# Substitutions in a minibinder against a PTS lactose/cellobiose IIA subunit

The target, PTS lactose/cellobiose transporter subunit IIA from Lachnospiraceae: MEGLELICFNIISSVGMAKSSYVEAMRAAAKGDYEESAAKMKEGDGYYSKGHDAHLELLSNEANGAELNAGVILMHAEDQMMAAETVRLMAEENIKLYRKIQELEGR

The starting design, a helical minibinder of 85 residues: GDDDPRDLVRRLATAIDEVMDLVLDALERSGIRSREDMREIQRAVVDFLSAAIDALDSPELDEESVEKVERGVEKLKDFVRSIAQ

Here is the predicted structure of the unmutated complex.
């Protein structure tokens, strides 16, 4: 039980850092710093992967019969994973927009 | 001019920034609380951004395309606010 809650908090922390990195990537692109933007996207993907891997391991444990009273904290962790995915999708497309704007303005 | 392509591009960027700020704020506050609502947000955001980028890539970027995207911003704002509490 306590180990499961710790894993959920680690998921939340890791994907929270991913979300922050993706926001920073968008802000860097808005300033025209595409090298920093790409670095922050890669950093975010690293954090997201750590949370995602911990989540997969946790689901593997559930399949082994530890039907879980992790309920609320696990649902929260999964919501935060989805939030980080949402921010990543926004960042990918928004960075394309900033590049397009600079192409049109800088010609 | 009235239909300066650079002005249209700036309006699209503004619309996108508004949606981003709204969604980021909702995710920070208490967030979206169901997987279905989160998936709907993801789909709506991707569809919105793709439409905006397609408008920019169109050889005939025009006022109607930009207004359509701007109306989409208002619909998405209403949707996000209705499910983010």
């Amino acid at each position: 039980m306590e180990g499961l809650e710790l894993i959920c908090f680690n998921i939340i922390s890791s994907v929270g850092m991913a979300k922050s990195s993706y926001v920073e990537a968008m802000r860097a692109a808005a300033k025209g710093d595409y090298e920093e933007s790409a670095a922050k996207m890669k950093e975010g993907d690293g954090y997201y992967s750590k949370g995602h891997d911990a989540h997969l391991e946790l689901l593997s444990n559930e399949a082994n019969g530890a039907e879980l009273n992790a309920g609320v904290i696990l649902m929260h962790a999964e919501d935060q994973m989805m939030a980080a995915e949402t921010v990543r999708l926004m960042a990918e497309e928004n960075i394309k927009l900033y590049r397009k704007i600079q192409e049109l303005e800088g010609r | 001019g009235d239909d300066d392509p650079r002005d249209l591009v700036r309006r699209l960027a503004t619309a996108i920034d508004e949606v981003m700020d709204l969604v980021l704020d909702a995710l920070e506050r208490s967030g979206i609380r169901s997987r279905e609502d989160m998936r709907e947000i993801q789909r709506a955001v991707v569809d919105f951004l793709s439409a905006a980028i397609d408008a920019l890539d169109s050889p005939e970027l025009d006022e109607e395309s930009v207004e359509k995207v701007e109306r989409g911003v208002e619909k998405l704002k209403d949707f996000v606010r209705s499910i983010a509490q």

The site lies on the target's helices, where hydrophobic, polar and charged side chains are interspersed. All structures and outcomes described here are computed, and none is an experimental measurement. Each step makes one or two substitutions in the template, meaning the best binder so far, and is judged against it. The first template is the starting design, which has no reliably modelled position on the target.

## Binder helices 1 and 2

Step 1 changes arginine 35 to proline and glutamine 42 to histidine, both in helix 2 and neither with assignable contacts. The variant ranks lower, and its placement stays uncertain. Proline lacks a backbone amide hydrogen and may disturb the helix, but its effect cannot be separated from that of the histidine.

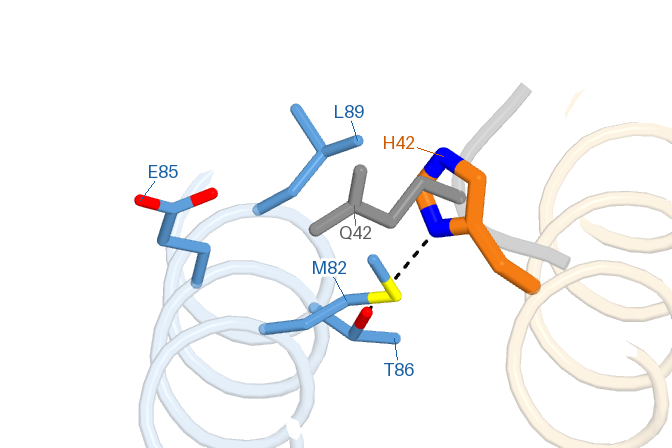
Glutamine 42 to histidine near target Met82, Glu85, Thr86 and Leu89, with the old side chain in gray, the new in orange and target residues in blue. Dashes in these pictures mark polar contacts in a single prediction; only those that persist from model to model count as bonds in the text.

Step 2 converts aspartate 21 to glutamine in helix 1 and glutamine 42 to valine in helix 2, again with no known partners. The prediction is essentially unchanged, and the template stays. Removing a charge and adding a small hydrophobic group still leaves the binder without a settled position.

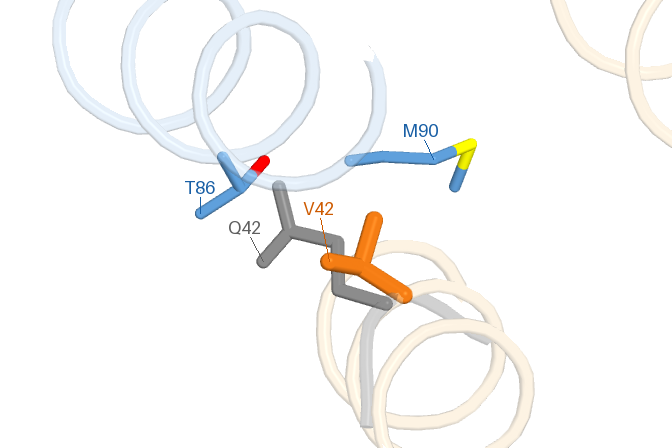
Glutamine 42 to valine near target Thr86 and Met90, with the old binder overlaid on the new pose.

Step 3 takes valine 9 to aspartate in helix 1 and valine 45 to tyrosine in helix 2; neither valine has defined contacts. This design comes out behind in the prediction. One site gains charge and the other bulk, but with the docking still unresolved, neither can be singled out.

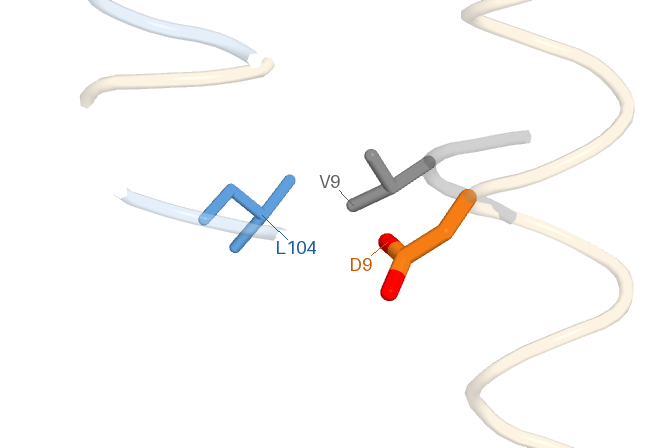
Valine 9 to aspartate near target Leu104, with the old binder overlaid on the new pose.

Step 4 changes valine 19 to serine in helix 1 and alanine 44 to leucine in helix 2, where contacts are likewise undefined. The modelled interaction gets much stronger, and the variant becomes the template. The binder now docks in a definite way, yet Ser19 only grazes target Met90 and Asn94, and Leu44 has no lasting partner on the target. These contacts do not explain the gain. The pair may alter how the binder's own helices pack, and so the face they present.

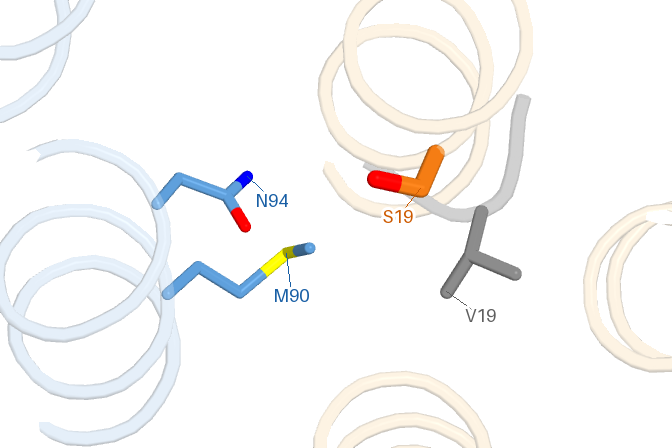
Valine 19 to serine, shown with target Met90 and Asn94.

## Helix 1 opposite target Met26, Arg27 and Ala83

Step 5 changes methionine 20 to threonine and aspartate 21 to glutamate. In the template, binder Met20 rests against target Met26, while Asp21 only brushes target Arg27. The new design is expected to be a stronger binder, and both substitutions are carried forward. Thr20 keeps the Met26 contact and adds a hydrogen bond to target Asn94, and Glu21 forms a salt bridge with Arg27, although binder Ile16 loses its packing on Asn94. Threonine offers both a methyl and a hydroxyl to a mixed surface, and glutamate reaches one methylene farther than aspartate. Either or both could account for the improvement.

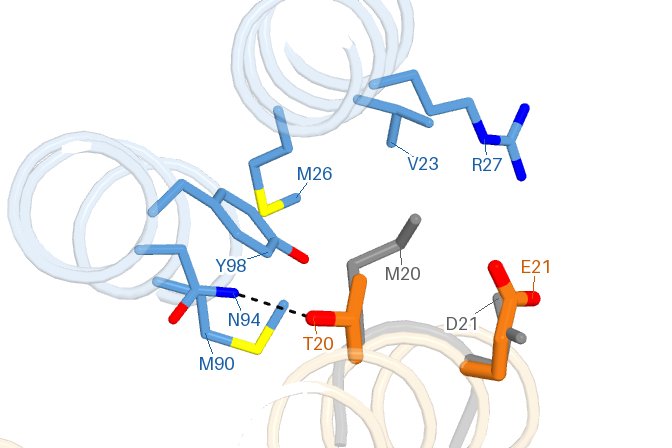
Methionine 20 to threonine and aspartate 21 to glutamate, with target residues including Met26, Arg27 and Asn94.

Step 6 changes leucine 27 to glutamine, where the leucine lies against target Ala83. The variant ranks higher and takes over as template. Gln27 still packs on Ala83, and also hydrogen bonds to that residue's backbone and to target Lys19. Elsewhere, binder Ile16 regains target Asn94 and binder Leu49 meets target Leu89. Glutamine probably suits the spot because its methylenes preserve the packing while its amide, both donor and acceptor, engages polar groups that leucine cannot.

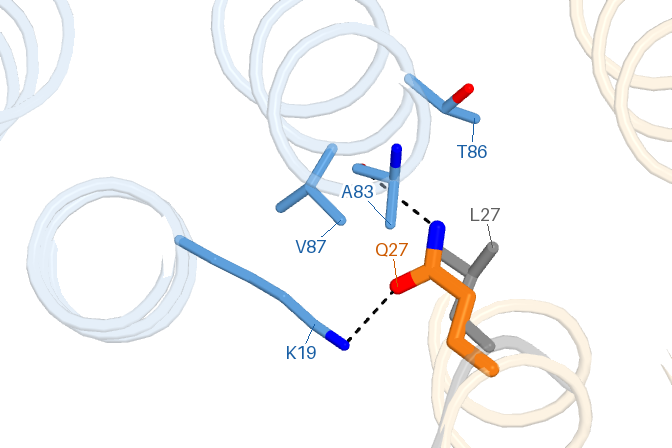
Leucine 27 to glutamine among target Lys19, Ala83, Thr86 and Val87.

## The binder's loops and the ends of its helices

Step 7 converts proline 59 to glycine in the loop after helix 2, a position with no persistent target contact. The design falls far behind in the prediction and is set aside. Gly59 makes no steady contact either, but the binder shifts on the target. Binder Arg6 gains target Leu104 and Glu105, Val9 trades target Glu105 for Leu97, and Ala13 and Ile16 lose target Ile101 and Tyr98, respectively. Proline restricts the backbone and glycine frees it, so the loop may help hold the helices in register.

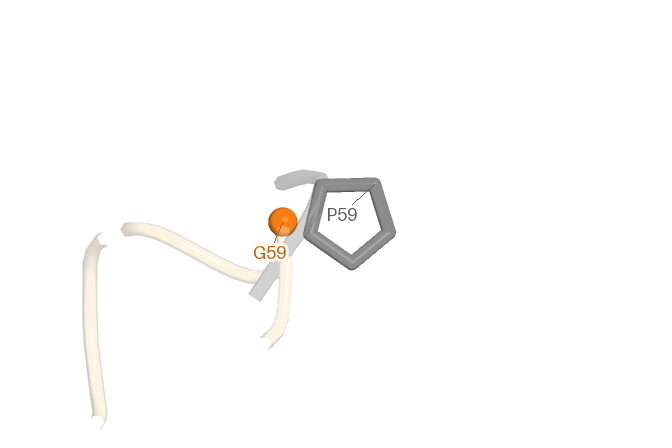
Proline 59 to glycine, with the old binder overlaid on the new pose and no target residue close enough to draw.

Step 8 changes methionine 38 to histidine, early in helix 2, where the methionine touches target Met82. The two designs rank about level, so the template keeps Met38. His38 contacts both Met82 and target Asp79. The imidazole appears to fit this border between hydrophobic and acidic surface, without any net advantage.

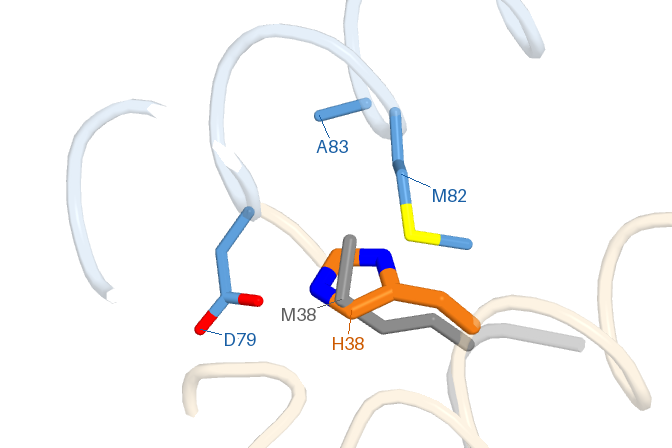
Methionine 38 to histidine beside target Asp79, Met82 and Ala83.

Step 9 takes glycine 1 to serine at the N-terminus and aspartate 7 to arginine in helix 1. Neither original residue regularly touches the target. The variant is expected to be a weaker binder. The new residues also stay clear of the target, so contacts give no explanation. A positive charge near the start of a helix opposes the helix dipole, which is one possible cost.

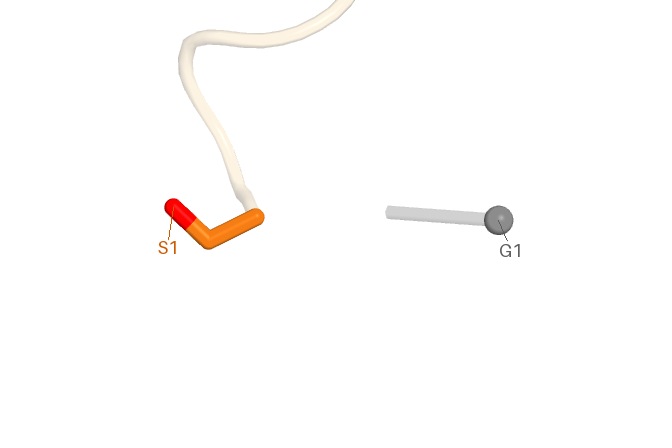
Glycine 1 to serine, with the old binder overlaid on the new pose and no target residue near enough to show.

## Binder position 9 and the target's C-terminal region

Step 10 changes valine 9 to leucine and arginine 35 to alanine. Binder Val9 packs against target Leu104 and Glu105, and Arg35, at the opposite end of the interface, forms salt bridges with target Glu78 and Asp79. The variant ranks far lower and no longer has a dependable placement. Alanine cannot pair with the acidic patch, which may remove an anchor, but the leucine could also contribute.

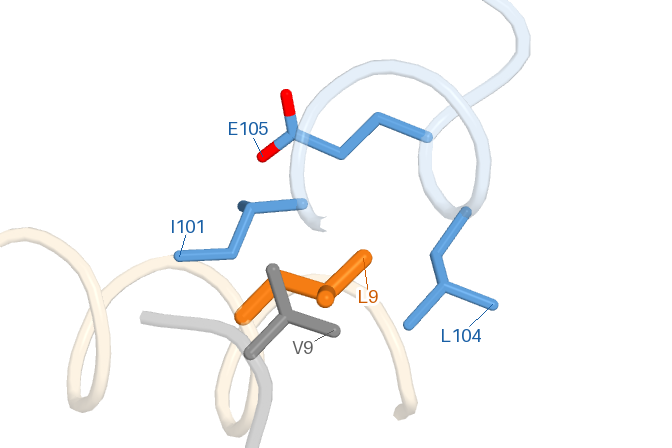
Valine 9 to leucine near target Ile101, Leu104 and Glu105.

Step 11 pairs valine 9 to leucine with methionine 38 to histidine, replacing residues that touch target Leu104 and Glu105, and target Met82, respectively. The modelled interaction is about as strong as before, and the template stands. Leu9 keeps the valine's partners and reaches target Ile101, while binder Ala13 loses Ile101. His38 lies on target Met82 and Ala83. The longer leucine may simply take over a contact from its neighbour.

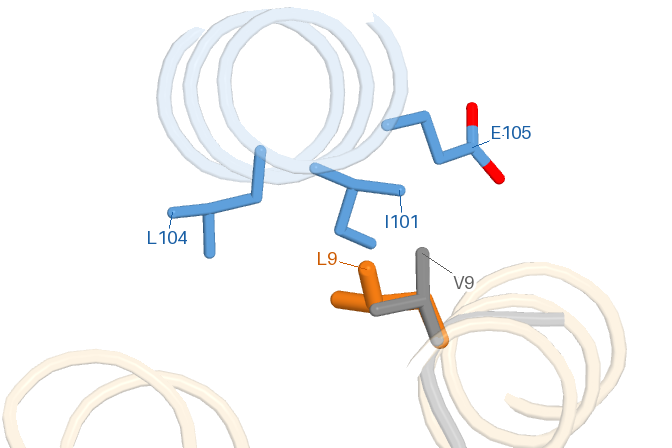
Valine 9 to leucine, made alongside the position 38 substitution, with target Ile101, Leu104 and Glu105.

Step 12 makes valine 9 to leucine alone, again against target Leu104 and Glu105. This design comes out far behind in the prediction. Leu9 touches Ile101, Leu104 and Glu105 as before, while binder Leu49 loses target Leu89. The contacts do not explain why leucine is tolerated with His38 but costly alone. Its effect seems to depend on context, and it brings no gain in any combination tried. The result also means that the drop in step 10 cannot be assigned to Ala35.

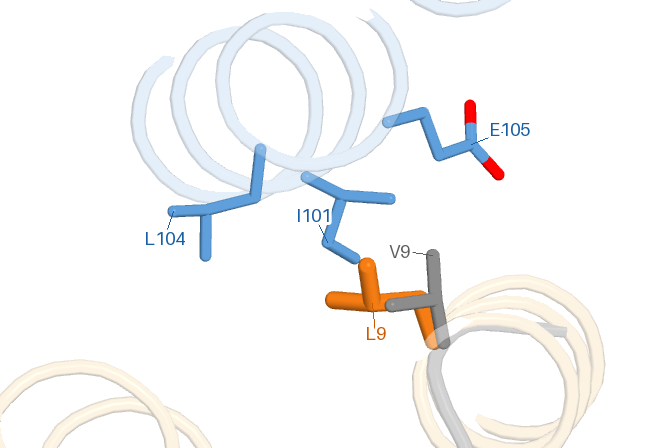
Valine 9 to leucine as a single substitution, with target Ile101, Leu104 and Glu105.

## The central surface around target Ala83 and Thr86

Step 13 changes glutamine 42 to methionine and aspartate 57 to tyrosine, both in helix 2. Binder Gln42 packs on and hydrogen bonds to target Thr86, and Asp57 forms a salt bridge with target Lys100. The modelled interaction gets much weaker. Met42 and Tyr57 touch the same partners, but only through packing. Binder Ala52 also loses target Leu97, while Val9 gains target Ile101. Giving up the polar pairings is a likely cause, though the share of each is unknown.

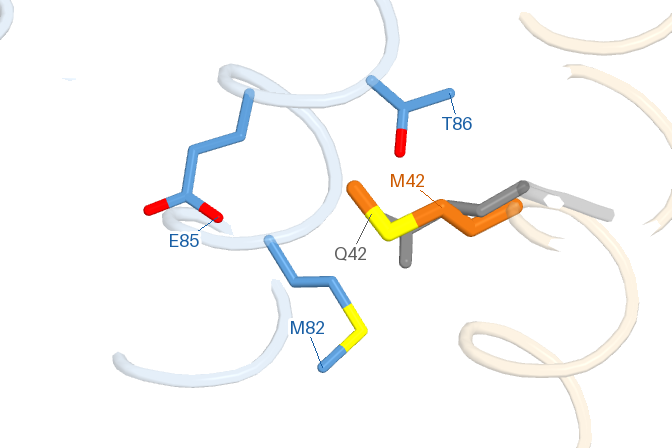
Glutamine 42 to methionine near target Met82, Glu85 and Thr86.

Step 14 returns glutamine 27 to leucine and changes arginine 81 to glutamate in helix 3. Binder Gln27 bonds to target Lys19 and the backbone of Ala83, whereas Arg81 has no steady target partner. The variant ranks lower. Leu27 retains only the packing on Ala83, Glu81 stays out of contact, and binder Thr20 picks up target Met90. The lost hydrogen bonds are the probable reason, in agreement with step 6.

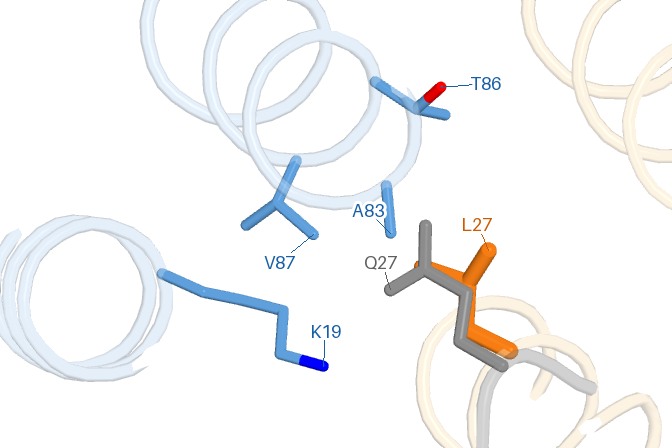
Glutamine 27 to leucine among target Lys19, Ala83, Thr86 and Val87.

Step 15 converts methionine 38 to phenylalanine and glutamine 42 to lysine, at the binder's contacts with target Met82 and Thr86. The result is expected to be a much weaker binder. Phe38 spreads over target Asp79, Met82 and Ala83, while Lys42 loses the hydrogen bond and scarcely reaches Thr86. That loss may be responsible, as may a nonpolar ring covering an acidic side chain.

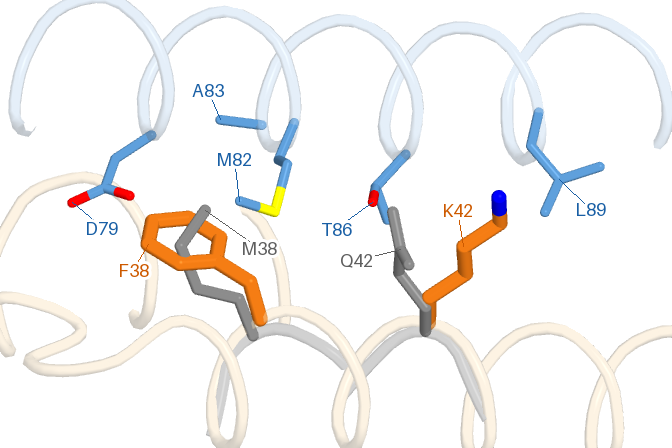
Methionine 38 to phenylalanine and glutamine 42 to lysine, with target Asp79, Met82, Ala83, Thr86 and Leu89.

Step 16 changes leucine 24 to tyrosine in helix 1 and glutamine 42 to phenylalanine. The leucine sits against target Val23, and the glutamine bonds to target Thr86. The design ranks far below the template. Tyr24 extends to target Arg27 as well as Val23, and Phe42 covers target Thr86 and Leu89 without a hydrogen bond. Binder Ile16 gains target Ile101, and Ser19 and Thr20 gain hydrogen bonds to target Asn94 and Tyr98, respectively, but binder Gln27 loses its hold on Lys19 and Ala83. The bulky rings may prop this end of the interface open.

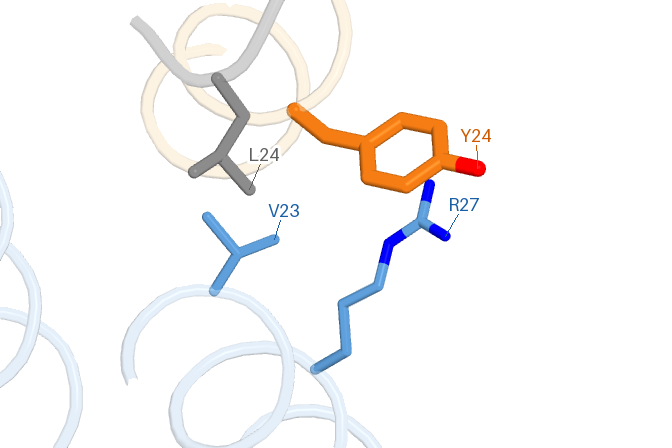
Leucine 24 to tyrosine near target Val23 and Arg27, with the old binder overlaid on the new pose.

## Along the length of helix 1

Step 17 changes only valine 9 to arginine, at the contact with target Leu104 and Glu105. The modelled interaction weakens sharply, and the binder's position becomes uncertain. Although arginine could in principle pair with Glu105, a long, charged side chain probably fits poorly where a compact valine meets Leu104.

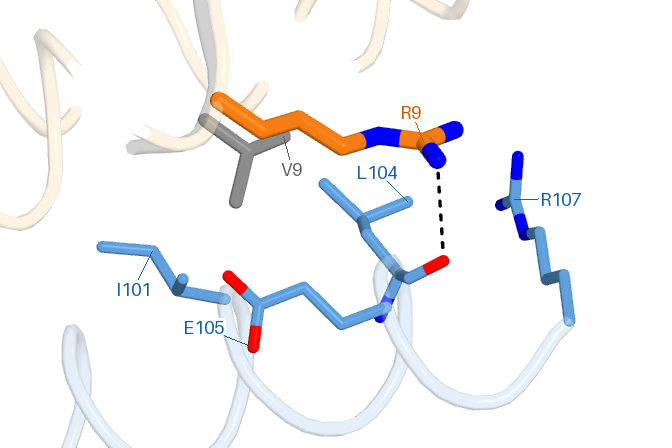
Valine 9 to arginine near target Ile101, Leu104, Glu105 and Arg107.

Step 18 takes isoleucine 16 to threonine and methionine 38 to phenylalanine. Binder Ile16 nestles against target Asn94, Leu97 and Tyr98, and Met38 against target Met82. The variant comes out far behind in the prediction. Thr16 keeps only Leu97, and Phe38 again covers target Asp79, Met82 and Ala83, while binder Arg35 loses its salt bridge to Asp79. Packing also rearranges along both helices, with binder Val9 moving from target Leu104 to Ile101. The smaller, polar threonine may underfill its site, and the phenylalanine may crowd the acidic patch; neither is tested alone.

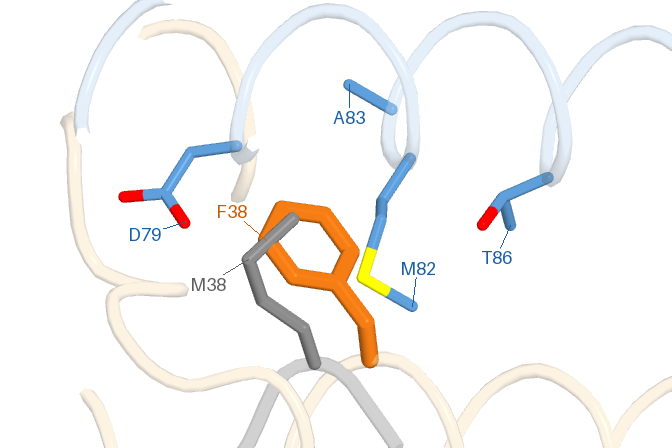
Methionine 38 to phenylalanine beside target Asp79, Met82, Ala83 and Thr86.

Step 19 changes aspartate 3 to alanine and glutamine 27 to leucine. Binder Asp3, in the N-terminal loop, has no regular target contact, while Gln27 bonds to target Lys19 and the Ala83 backbone. The design is expected to be a weaker binder. Ala3 remains out of contact, and Leu27 packs on target Ala83 and Thr86. Binder Thr20 gains target Met90, and Ile16 loses target Asn94. As in step 14, added packing does not appear to make up for the amide's hydrogen bonds.

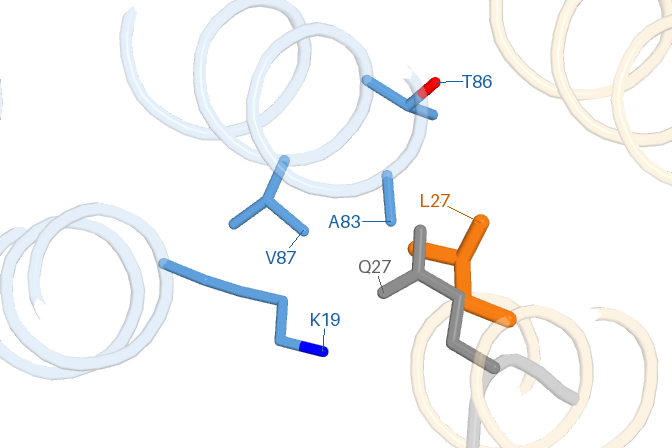
Glutamine 27 to leucine, made alongside the position 3 substitution, with target Lys19, Ala83, Thr86 and Val87.

## The interface as a whole

The best design overall is the template from step 6: GDDDPRDLVRRLATAIDESTELVLDAQERSGIRSREDMREIQRLVVDFLSAAIDALDSPELDEESVEKVERGVEKLKDFVRSIAQ

It carries Ser19, Thr20, Glu21, Gln27 and Leu44, ranks far above the starting design, and has a confidently predicted interface formed by helices 1 and 2.

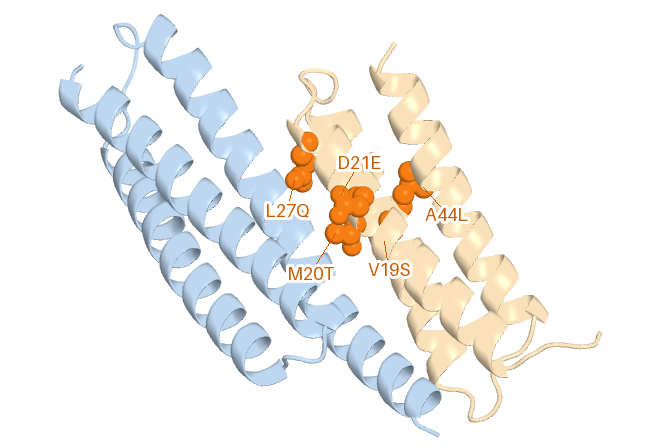
The final complex, with the target in pale blue, the binder in pale orange and the side chains that differ from the start as orange spheres.

The predictions favor small to medium hydrophobic side chains along the target surface from Leu89 to Leu104. Binder Val9, Leu12, Ala13 and Ile16 cover target Leu104, Ile101, Tyr98 and Leu97. Binder Val45, Leu49, Ala52 and Leu56 run alongside, over target Met90, Leu89, Leu97 and Ile101. Binder Val23 adds packing on target Met90, and Leu24 on target Val23. Several of these positions are never varied, so their roles rest on the model alone. Position 38, against target Met82, accepts methionine or histidine.

Around this packing, the predictions favor matched polar groups. The clearest case is glutamine at binder position 27, facing target Lys19 and the Ala83 backbone. Binder Thr20 and Glu21, favored as a pair, serve target Asn94 and Arg27. The model also pairs binder Gln42 with target Thr86, Asp17 with target Tyr98, Arg35 with target Glu78 and Asp79, and Asp57 with target Lys100. Ser19 with Leu44, and Pro59, are favored despite little direct contact, possibly because they shape the binder.

The predictions argue against arginine or leucine at position 9, leucine at 27 and glycine at 59. With less certainty, since these are tried only in pairs, they disfavor bulky aromatic rings at 24, 38 and 42, threonine at 16, and the loss of polar pairings at 35, 42 and 57. On this target, touching more residues does not by itself improve predicted binding, especially when a hydrogen bond or salt bridge is lost in exchange.